# Tuning an antibody Fv against the UPF0145 protein ERX55_09280

The starting design was an antibody Fv, a heavy-chain and light-chain variable domain pair, set across helices, strands and a loop of the Staphylococcaceae UPF0145 protein ERX55_09280. All structures and binding outcomes here came from computation, and none was measured.

Target sequence: MNREDVLVVTTESIANHEVVKTIGEVFGITVQSRDMFTDFGAGIRNMFGGEVKSYTTMLENARIEAVDRMQDNALAKGANAVLAVRFDSNMSTEGTSSVVAYGTAVVIQPKA

Starting design: VH: QVQLQQSGPDVVRPGVSVKISCKGSGYTSRHPYMHWVKQSHAKSLEWIGVISLKSGGTKYNQKFKGKAAITVDKSSSTAYLELARLTSEDSAIYYCASSLNPGSMDYWGQGTSVTVSS VL: DIVLTQSPATLSVTPGDSVSLSCRASQTVSILLHWYQQKSHESPRLLIKYATTLESGIPSRFSGSGSGTDFTLSINSVETEDFGMYFCQQGLSNPLTFGAGTKLELK

This is the structural model for those sequences.
């Protein structure tokens, strides 16, 4: 079973599946440098939305990395799904921001 | 798995330019940043800059402004490093490296040797 | 520029030894410190991201610690395939910078 086989949802249940084991909380954390992700793509071609697109892309990739790490951690605990996934982000005074993904690691199976 | 294939080695004369390619294969859409790194004769690593494969936006190490130009062909997922007005100090191995986060270098190409000789 | 100072420059060991490699930053880099391995005639490979996070496929004998300015890469029971160069790299500030590397070699 690979990381991508761990099903991730923001709901407390998955259609046509039942929870057979609740394992517990699981996290995935990333950290981003504000210096490295700001001003990326600056310039005239980015005047109307390019800088916003570059910043949006960085946030999307941070979310992806956080989910990847959460899935790895869930898999290591024997889960095949993570329910009720939520995200939190934070900015530090040291020029970093973090994205945390968290949820409830579970074992699910198809309903009969 | 992401794989990065770089163009072959170049032996060039001083004063000309060279353009190195780096083509991604596998599912590279999850790694939208492409870095270039120089490894000199003394094995030291120097970061040259990074480009977004999605927007084409760049960041450079100021040491390499005027020397290096990083571009991308989005349709082929190919990044390029052009080195101008070559001198013997530009003789090195040049790596591309992809990343999800612009602060790290997650997967590396095989390297391209550039030799500047008279 | 943030300077990363790696020590020792060379570390000669016998397989089975446990070793620690140091990386010291000239100013805080938070946890944005990454470790790479480069074996002879190969490209660098990411080992550890964010000071402590082992990348997928990297043996568990590798570990990282530290934050701020002082960082350590540890190898528990060195194997023959571990010989090569080890570089730290900070990801906090443009320009991204590398340490000069530690060479791990057979004694």
């Amino acid at each position: 079973m690979n990381r991508e086989d761990v099903l991730v949802v923001t709901t407390e249940s998955i259609a046509n599946h039942e929870v057979v084991k609740t394992i517990g909380e699981v996290f995935g954390i990333t950290v981003q440098s504000r210096d490295m992700f700001t001003d990326f793509g600056a310039g005239i071609r980015n005047m109307f939305g390019g800088e916003v697109k570059s910043y949006t892309t960085m946030l999307e990739n941070a979310r992806i990395e956080a989910v990847d790490r959460m899935q790895d951690n869930a898999l290591a605990k024997g889960a095949n799904a993570v329910l009720a996934v939520r995200f939190d982000s934070n900015m530090s005074t040291e020029g970093t921001s973090s994205v945390v993904a968290y949820g409830t690691a579970v074992v699910i199976q198809p309903k009969a | 798995q992401v794989q990065l294939q770089q163009s072959g080695p170049d032996v060039v004369r001083p004063g000309v330019s060279v353009k190195i390619s780096c083509k991604g294969s596998g599912y590279t859409s999850r790694h939208p940043y492409m870095h270039w790194v120089k490894q000199s004769h003394a094995k030291s690593l120097e970061w040259i800059g990074v480009i977004s494969l999605k927007s084409g936006g760049t960041k450079y190490n100021q040491k390499f402004k005027g020397k290096a130009a990083i571009t991308v062909d989005k349709s082929s997922s190919t990044a390029y490093l052009e080195l101008a007005r070559l001198t013997s100090e530009d003789s090195a191995i040049y790596y591309c490296a992809s990343s999800l986060n612009p602060g790290s270098m997650d997967y590396w190409g095989q390297g391209t040797s550039v030799t500047v000789s008279s | 520029d943030i300077v990363l100072t790696q020590s020792p420059a060379t570390l000669s060991v016998t397989p089975g030894d446990s070793v620690s490699l140091s990386c010291r930053a000239s100013q805080t880099v938070s946890i944005l410190l990454h470790w790479y391995q480069q074996k002879s005639h190969e490209s660098p490979r990411l080992l550890i991201k964010y000071a402590t996070t082992l990348e997928s496929g990297i043996p568990s004998r590798f570990s990282g610690s530290g934050s701020g300015t002082d960082f350590t890469l540890s190898i528990n029971s060195v194997e023959t395939e571990d010989f090569g160069m080890y570089f730290c790299q900070q990801g906090l500030s443009n320009p991204l910078t590398f340490g000069a590397g530690t060479k791990l070699e057979l004694k």

Numbering runs sequentially along each chain. Heavy-chain Y33, V50, S52 and K59 gathered around target F40, in the loop, while CDR-H3 lay against target M36, F37, N61 and E65. Heavy-chain R30 formed a salt bridge with target D68. Light-chain Y50 spanned target V31, E65 and R69, and CDR-L3 hydrogen-bonded to target S33 and D35.

Each round mutated the template, the best design so far, and was compared with it.

## Round 1

Heavy-chain K59L with light-chain G91A and N94S scored far below the template in the prediction. In CDR-H2, K59 had hydrogen-bonded to the backbone of target D35 and T38, which a leucine side chain cannot do. In CDR-L3, N94 had bonded to target D35 through its backbone, and G91 had grazed target S33 and M36. The variant could not be placed reliably, leaving the cause unresolved.

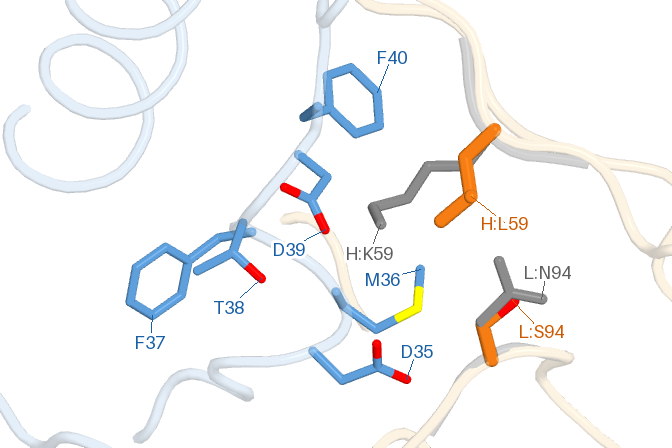
Heavy-chain K59L and light-chain N94S overlaid on the template's pose near target D35, T38 and F40, with old side chains gray, new ones orange and target residues blue. Each close-up shows one of several predicted models, with close polar atoms joined by dashes; the discussion ignores those that don't recur across predictions.

## Round 2

With heavy-chain R30Y and G57E and light-chain T28H, predicted affinity fell sharply. No dependable pose emerged. Tyrosine removed the CDR-H1 charge that had paired with target D68, and glutamate added bulk where CDR-H2 skimmed target F40 and G41. T28, in CDR-L1, had only brushed target E94.

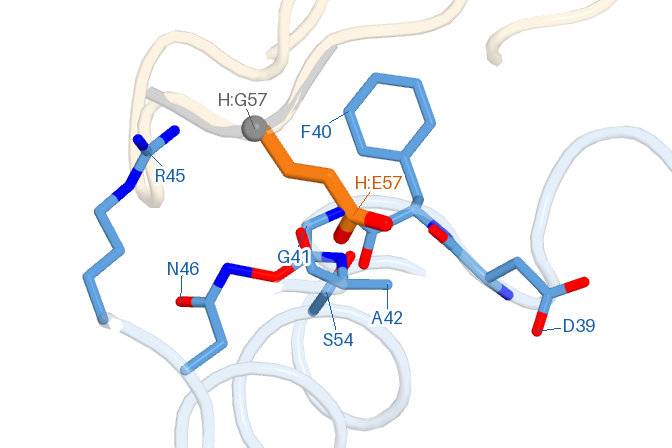
Heavy-chain G57E overlaid on the template's pose beside target F40 and G41.

## Round 3

Heavy-chain P32H and Y33L, together with light-chain K49Y, came out far behind in the prediction. In CDR-H1, P32 had rested against target N61 and Y33 against target F40, while framework K49 had formed a salt bridge with target E65. Losing an aromatic ring or a charge pair might have mattered, but the variant's placement was too uncertain to tell.

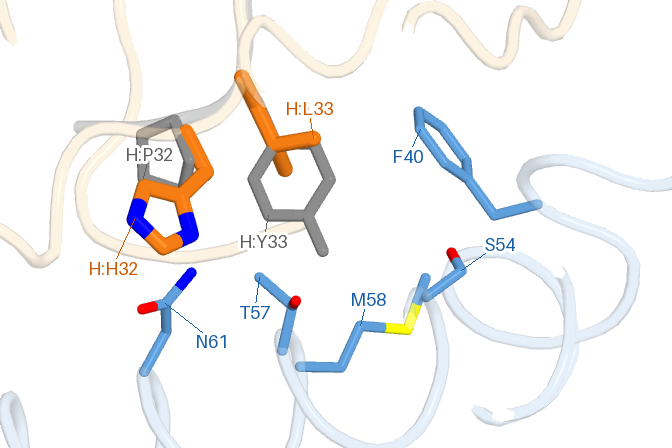
Heavy-chain Y33L and P32H overlaid on the template's pose near target F40 and N61.

## Round 4

Heavy-chain S52N and L100I plus light-chain L92K raised predicted affinity. In CDR-L3, K92 kept the backbone hydrogen bond to target S33, and its long, amine-tipped side chain reached target T96 and bonded to the backbone of target E94. In CDR-H3, I100 added hydrophobic contact with target I64, though the backbone bond to target N61 was absent here. N52 stayed against target F40, and light-chain S93 lost its bond to target D35.

The wider reach plausibly helped, but no mutation was tested alone. This variant became the template.

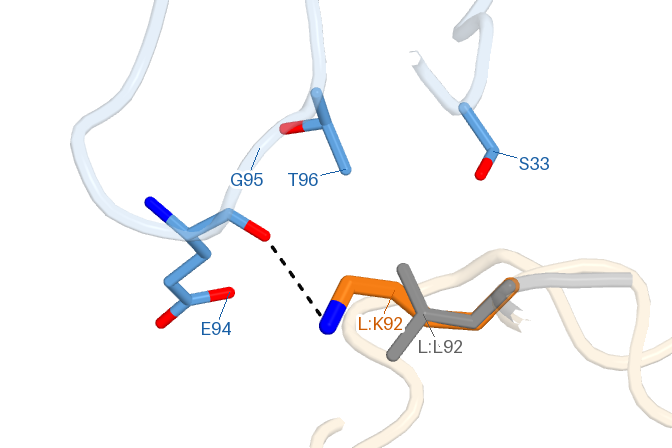
Light-chain L92K with target S33, E94 and T96.

## Round 5

The pair heavy-chain H31Y and light-chain I31W came out ahead in the prediction. In CDR-H1, tyrosine grazed target R3, where histidine had made no lasting contact. In CDR-L1, tryptophan lay against target V31, as isoleucine had. Its broad ring may have covered that hydrophobic strand residue better, although the contacts did not clearly explain the gain. Both mutations were carried forward.

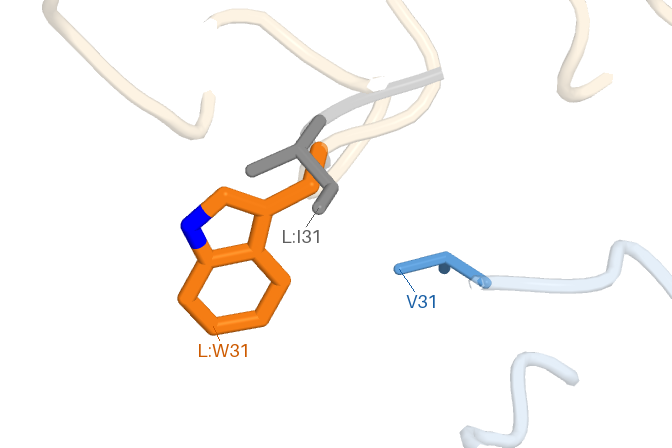
Light-chain I31W against target V31.

## Round 6

Heavy-chain K59S with light-chain T53S and S93F left predicted affinity about level. The short serine at 59 gave up lysine's hydrogen bonds to the backbone of target D35 and T38. Heavy-chain P102 also lost contact with target M36, and light-chain N94 its bond to target D35. Light-chain positions 53 and 93 remained marginal contacts.

K59 thus appeared dispensable in this combination, which cautioned against blaming round 1 on the missing lysine alone. The template was retained.

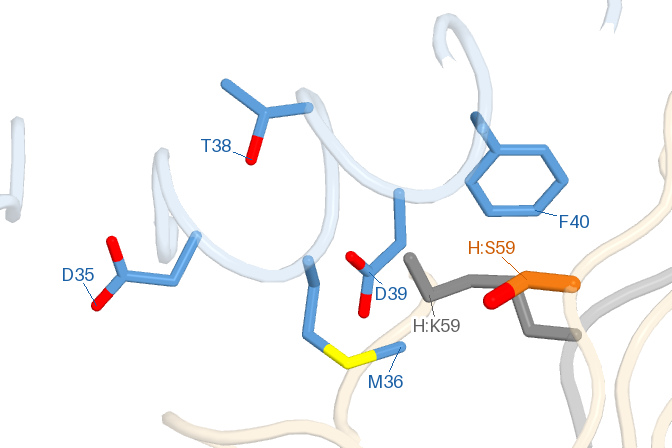
Heavy-chain K59S near target D35, T38 and F40.

## Round 7

Combining heavy-chain T58L with light-chain Y50N sent predicted affinity steeply down. In CDR-H2, L58 preserved the backbone-to-backbone hydrogen bond with target G41. In CDR-L2, Y50 had lain across target T30, V31 and E65 and hydrogen-bonded to E65; asparagine offered only a bond to the V31 backbone. Heavy-chain N101 and light-chain N94 lost hydrogen bonds too. The missing ring, which had bridged strand and helix, was the likelier cause.

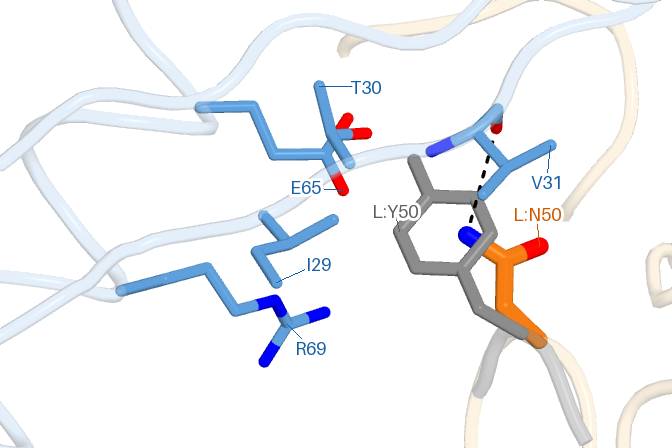
Light-chain Y50N near target T30, V31 and E65.

## Round 8

Heavy-chain Y33L, this time with light-chain G91Q and L96A, scored far below the template in the prediction. The complex could not be modelled with confidence. Leucine replaced the ring beside target F40, alanine shortened a CDR-L3 side chain touching target M36, and glutamine may have crowded the space near target S33 and M36. Their effects could not be separated.

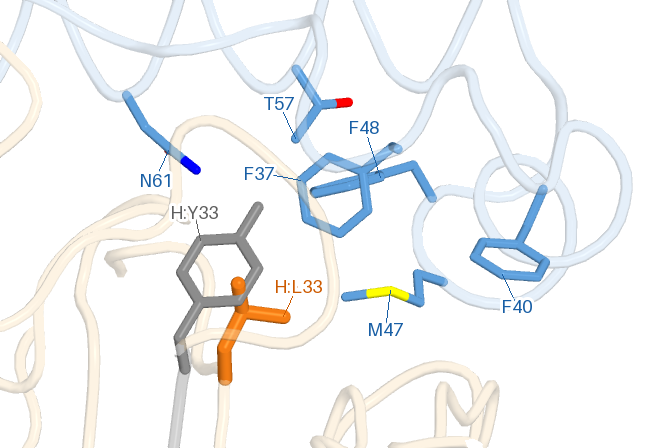
Heavy-chain Y33L near target F37 and F40.

## Round 9

When light-chain T53G, N94T and L96T were introduced, predicted affinity rose. T94 kept the backbone hydrogen bond to target D35 and added another through its hydroxyl, a good partner for a carboxylate. T96 still touched target M36, and G53, in CDR-L2, only skimmed target R69. Heavy-chain K59 gained a salt bridge with target D35, although it and heavy-chain W47 lost contact with target M36.

The richer polar network around target D35 probably contributed. All three mutations entered the template.

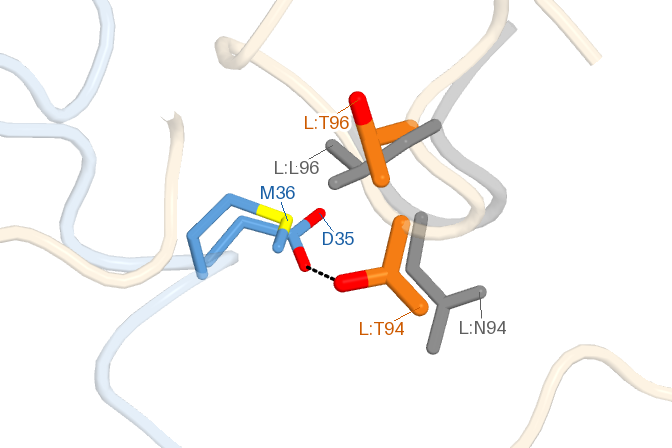
Light-chain N94T and L96T with target D35 and M36.

## Round 10

Light-chain Y50N and T94G together came out far behind in the prediction. N50 touched target V31 and bonded to its backbone, but no longer reached target T30, E65 or R69. Glycine kept the backbone bond to target D35 but had no hydroxyl to offer, and the heavy-chain K59 salt bridge disappeared. Two parts of the interface were weakened at once, so either could have been responsible.

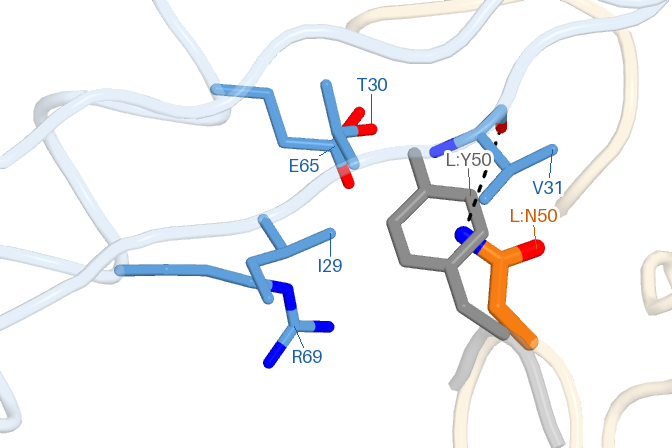
Light-chain Y50N near target V31, E65 and R69.

## Round 11

Predicted affinity for heavy-chain R30K with light-chain Y50S fell a long way. K30 reproduced arginine's contacts, including the salt bridge with target D68. S50, by contrast, scarcely reached target V31 and lost tyrosine's other partners, while heavy-chain N101 lost its bond to the V31 backbone. Since the lysine swap was conservative, this pointed strongly toward the loss of Y50.

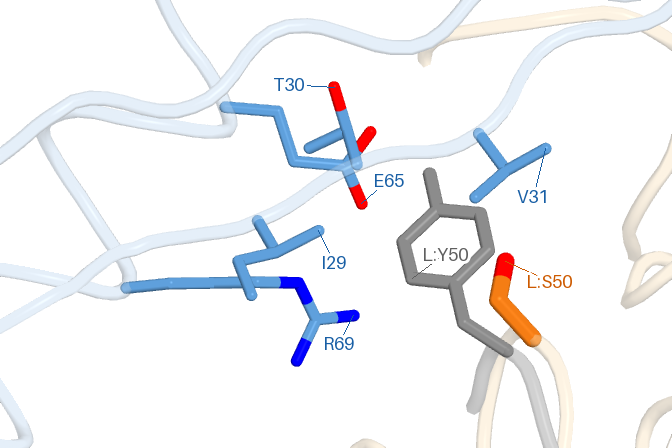
Light-chain Y50S near target T30, V31, E65 and R69.

## Round 12

Heavy-chain R30M and T58A with light-chain K49Y scored far below the template in the prediction. The variant had no trustworthy pose. Methionine and tyrosine removed the charges that had paired with target D68 and E65, respectively, whereas T58 had bonded to target G41 through backbone atoms that alanine also has. K49Y had featured in round 3 as well, making it a suspect, though never an isolated one.

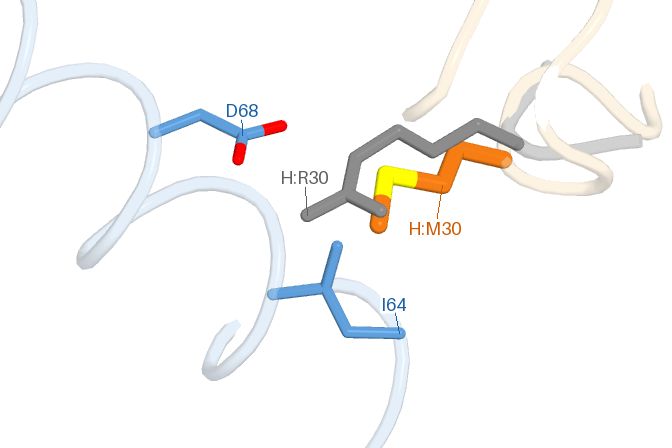
Heavy-chain R30M overlaid on the template's pose near target I64 and D68.

## Round 13

Heavy-chain R30H and Y33A plus light-chain T96V lowered predicted affinity. H30 still touched target I64, but a hydrogen bond replaced the salt bridge with target D68. A33 kept contact with target F40 and lost F37, while V96 stayed against target M36. Heavy-chain K59 lost its salt bridge with target D35. Thinner coverage of the two phenylalanines was one plausible cost.

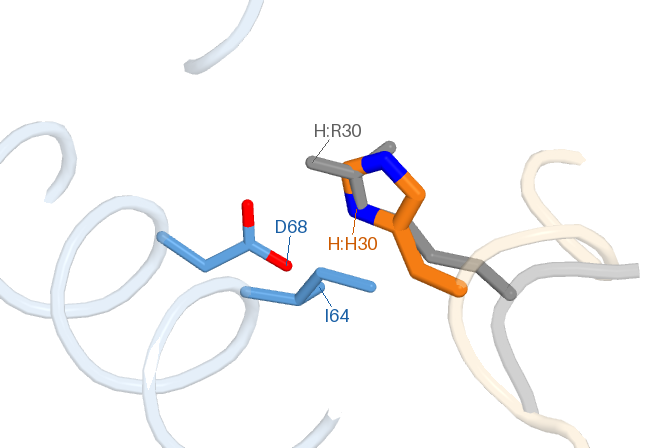
Heavy-chain R30H with target I64 and D68.

## Round 14

With the heavy-chain mutations R30V, Y31T and P102R, the design came out far behind in the prediction. V30 retained target I64 but not D68, and T31 gained a backbone bond to target N61. In CDR-H3, P102 had nestled against target M36 and F37; arginine bonded to the F37 backbone but left M36. Heavy-chain K59 lost its polar links to target D35 and T38. A long, charged side chain may have disturbed this hydrophobic patch.

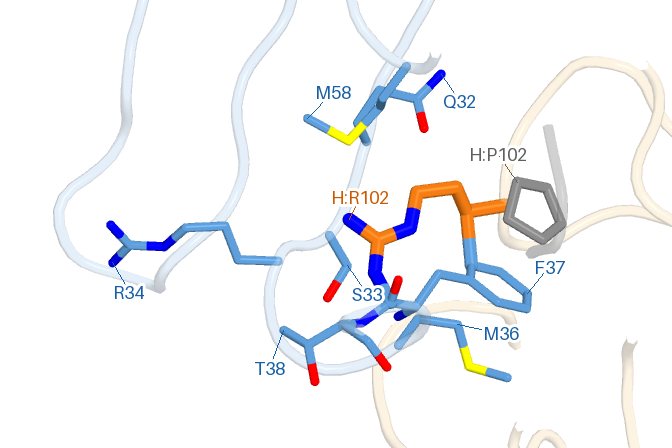
Heavy-chain P102R near target M36, F37 and T38.

## Round 15

Heavy-chain R30L and G56I with light-chain K92Y brought a fall in predicted affinity. L30 lost target D68 and only brushed I64, while I56, in CDR-H2, grazed target A42 and G43. Y92 preserved lysine's hydrogen bonds but fitted less closely against target E94. Heavy-chain I100 lost contact with target I64 and the backbone bond to target N61 that it had regained in the template. A looser hold on this helix may have contributed.

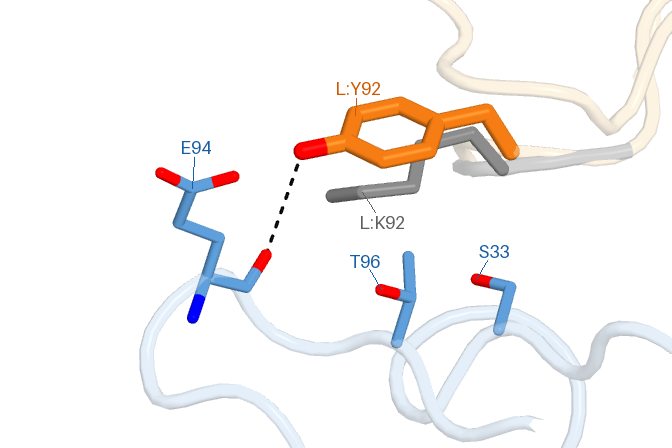
Light-chain K92Y with target S33, E94 and T96.

## Round 16

The combination of heavy-chain G57N and G103L with light-chain Y50V scored far below the template in the prediction. Its placement was unreliable. Valine lacked the reach and hydroxyl with which Y50 had engaged target E65. The glycines had sat close to target F40 and G41 (G57) and M36 (G103, in CDR-H3), so larger side chains might also have interfered.

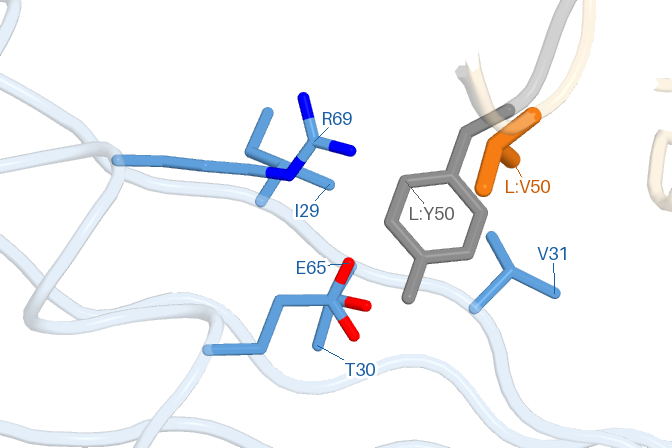
Light-chain Y50V overlaid on the template's pose near target V31, E65 and R69.

## Round 17

For heavy-chain R30P and V50S with light-chain S93D, predicted affinity held roughly steady. P30 touched target I64 and shed both the salt bridge with target D68 and the like-charge approach to target R3. Neighbouring heavy-chain S29 hydrogen-bonded to target D68 instead, perhaps compensating. S50, in CDR-H2, remained against target F40. D93 placed a negative charge near target D35, whose salt bridge with heavy-chain K59 was lost.

The result suggested that position 30 need not be charged, so its earlier replacements could not be faulted on charge alone. The template was unchanged.

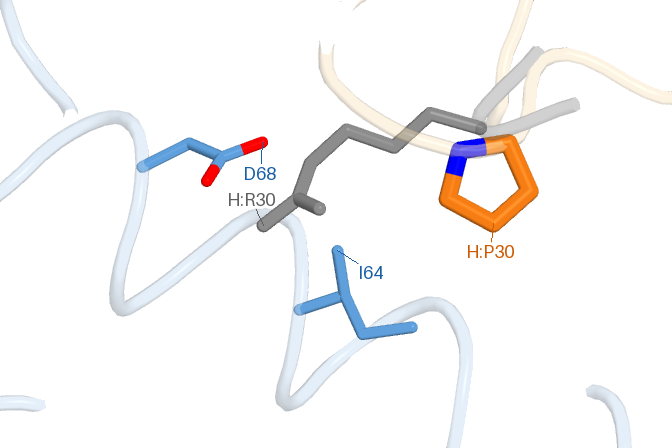
Heavy-chain R30P with target I64 and D68.

## The best design and what the target favors

The round 9 template was the best overall, scoring far above the start in the prediction, with a confidently modelled interface. It carried heavy-chain H31Y, S52N and L100I and light-chain I31W, T53G, L92K, N94T and L96T.

Final design: VH: QVQLQQSGPDVVRPGVSVKISCKGSGYTSRYPYMHWVKQSHAKSLEWIGVINLKSGGTKYNQKFKGKAAITVDKSSSTAYLELARLTSEDSAIYYCASSINPGSMDYWGQGTSVTVSS VL: DIVLTQSPATLSVTPGDSVSLSCRASQTVSWLLHWYQQKSHESPRLLIKYATGLESGIPSRFSGSGSGTDFTLSINSVETEDFGMYFCQQGKSTPTTFGAGTKLELK

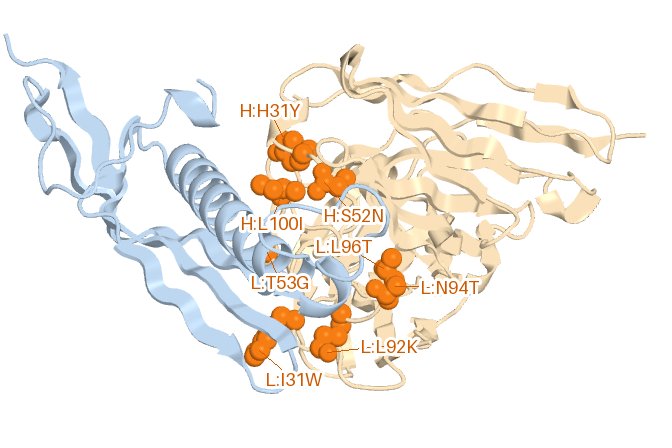
The whole final complex, with the target pale blue, the binder pale orange and side chains that differ from the start as orange spheres.

Because mutations always came in groups, the lessons are inferences. The predictions most clearly favored tyrosine at light-chain 50, its ring spanning target T30, V31, E65 and R69 and its hydroxyl bonding to E65. Beside it, they favored lysine at light-chain 49 for target E65 and accommodated tryptophan at light-chain 31 over target V31.

Target M36, F37 and F40 suited ring-shaped partners, heavy-chain Y33 and P102, and the helix bearing target I64 suited a branched hydrophobe at heavy-chain 100. Target D35 and E94 suited hydrogen-bond donors: threonine at light-chain 94 and lysine at light-chain 92. Heavy-chain R30 and K59 supplied salt bridges, but each was replaceable in one combination.

The predictions argued against shrinking light-chain Y50 or heavy-chain Y33, putting tyrosine at light-chain 49 or arginine at heavy-chain 102, and, more tentatively, enlarging the glycines at heavy-chain 57 and 103 and light-chain 91.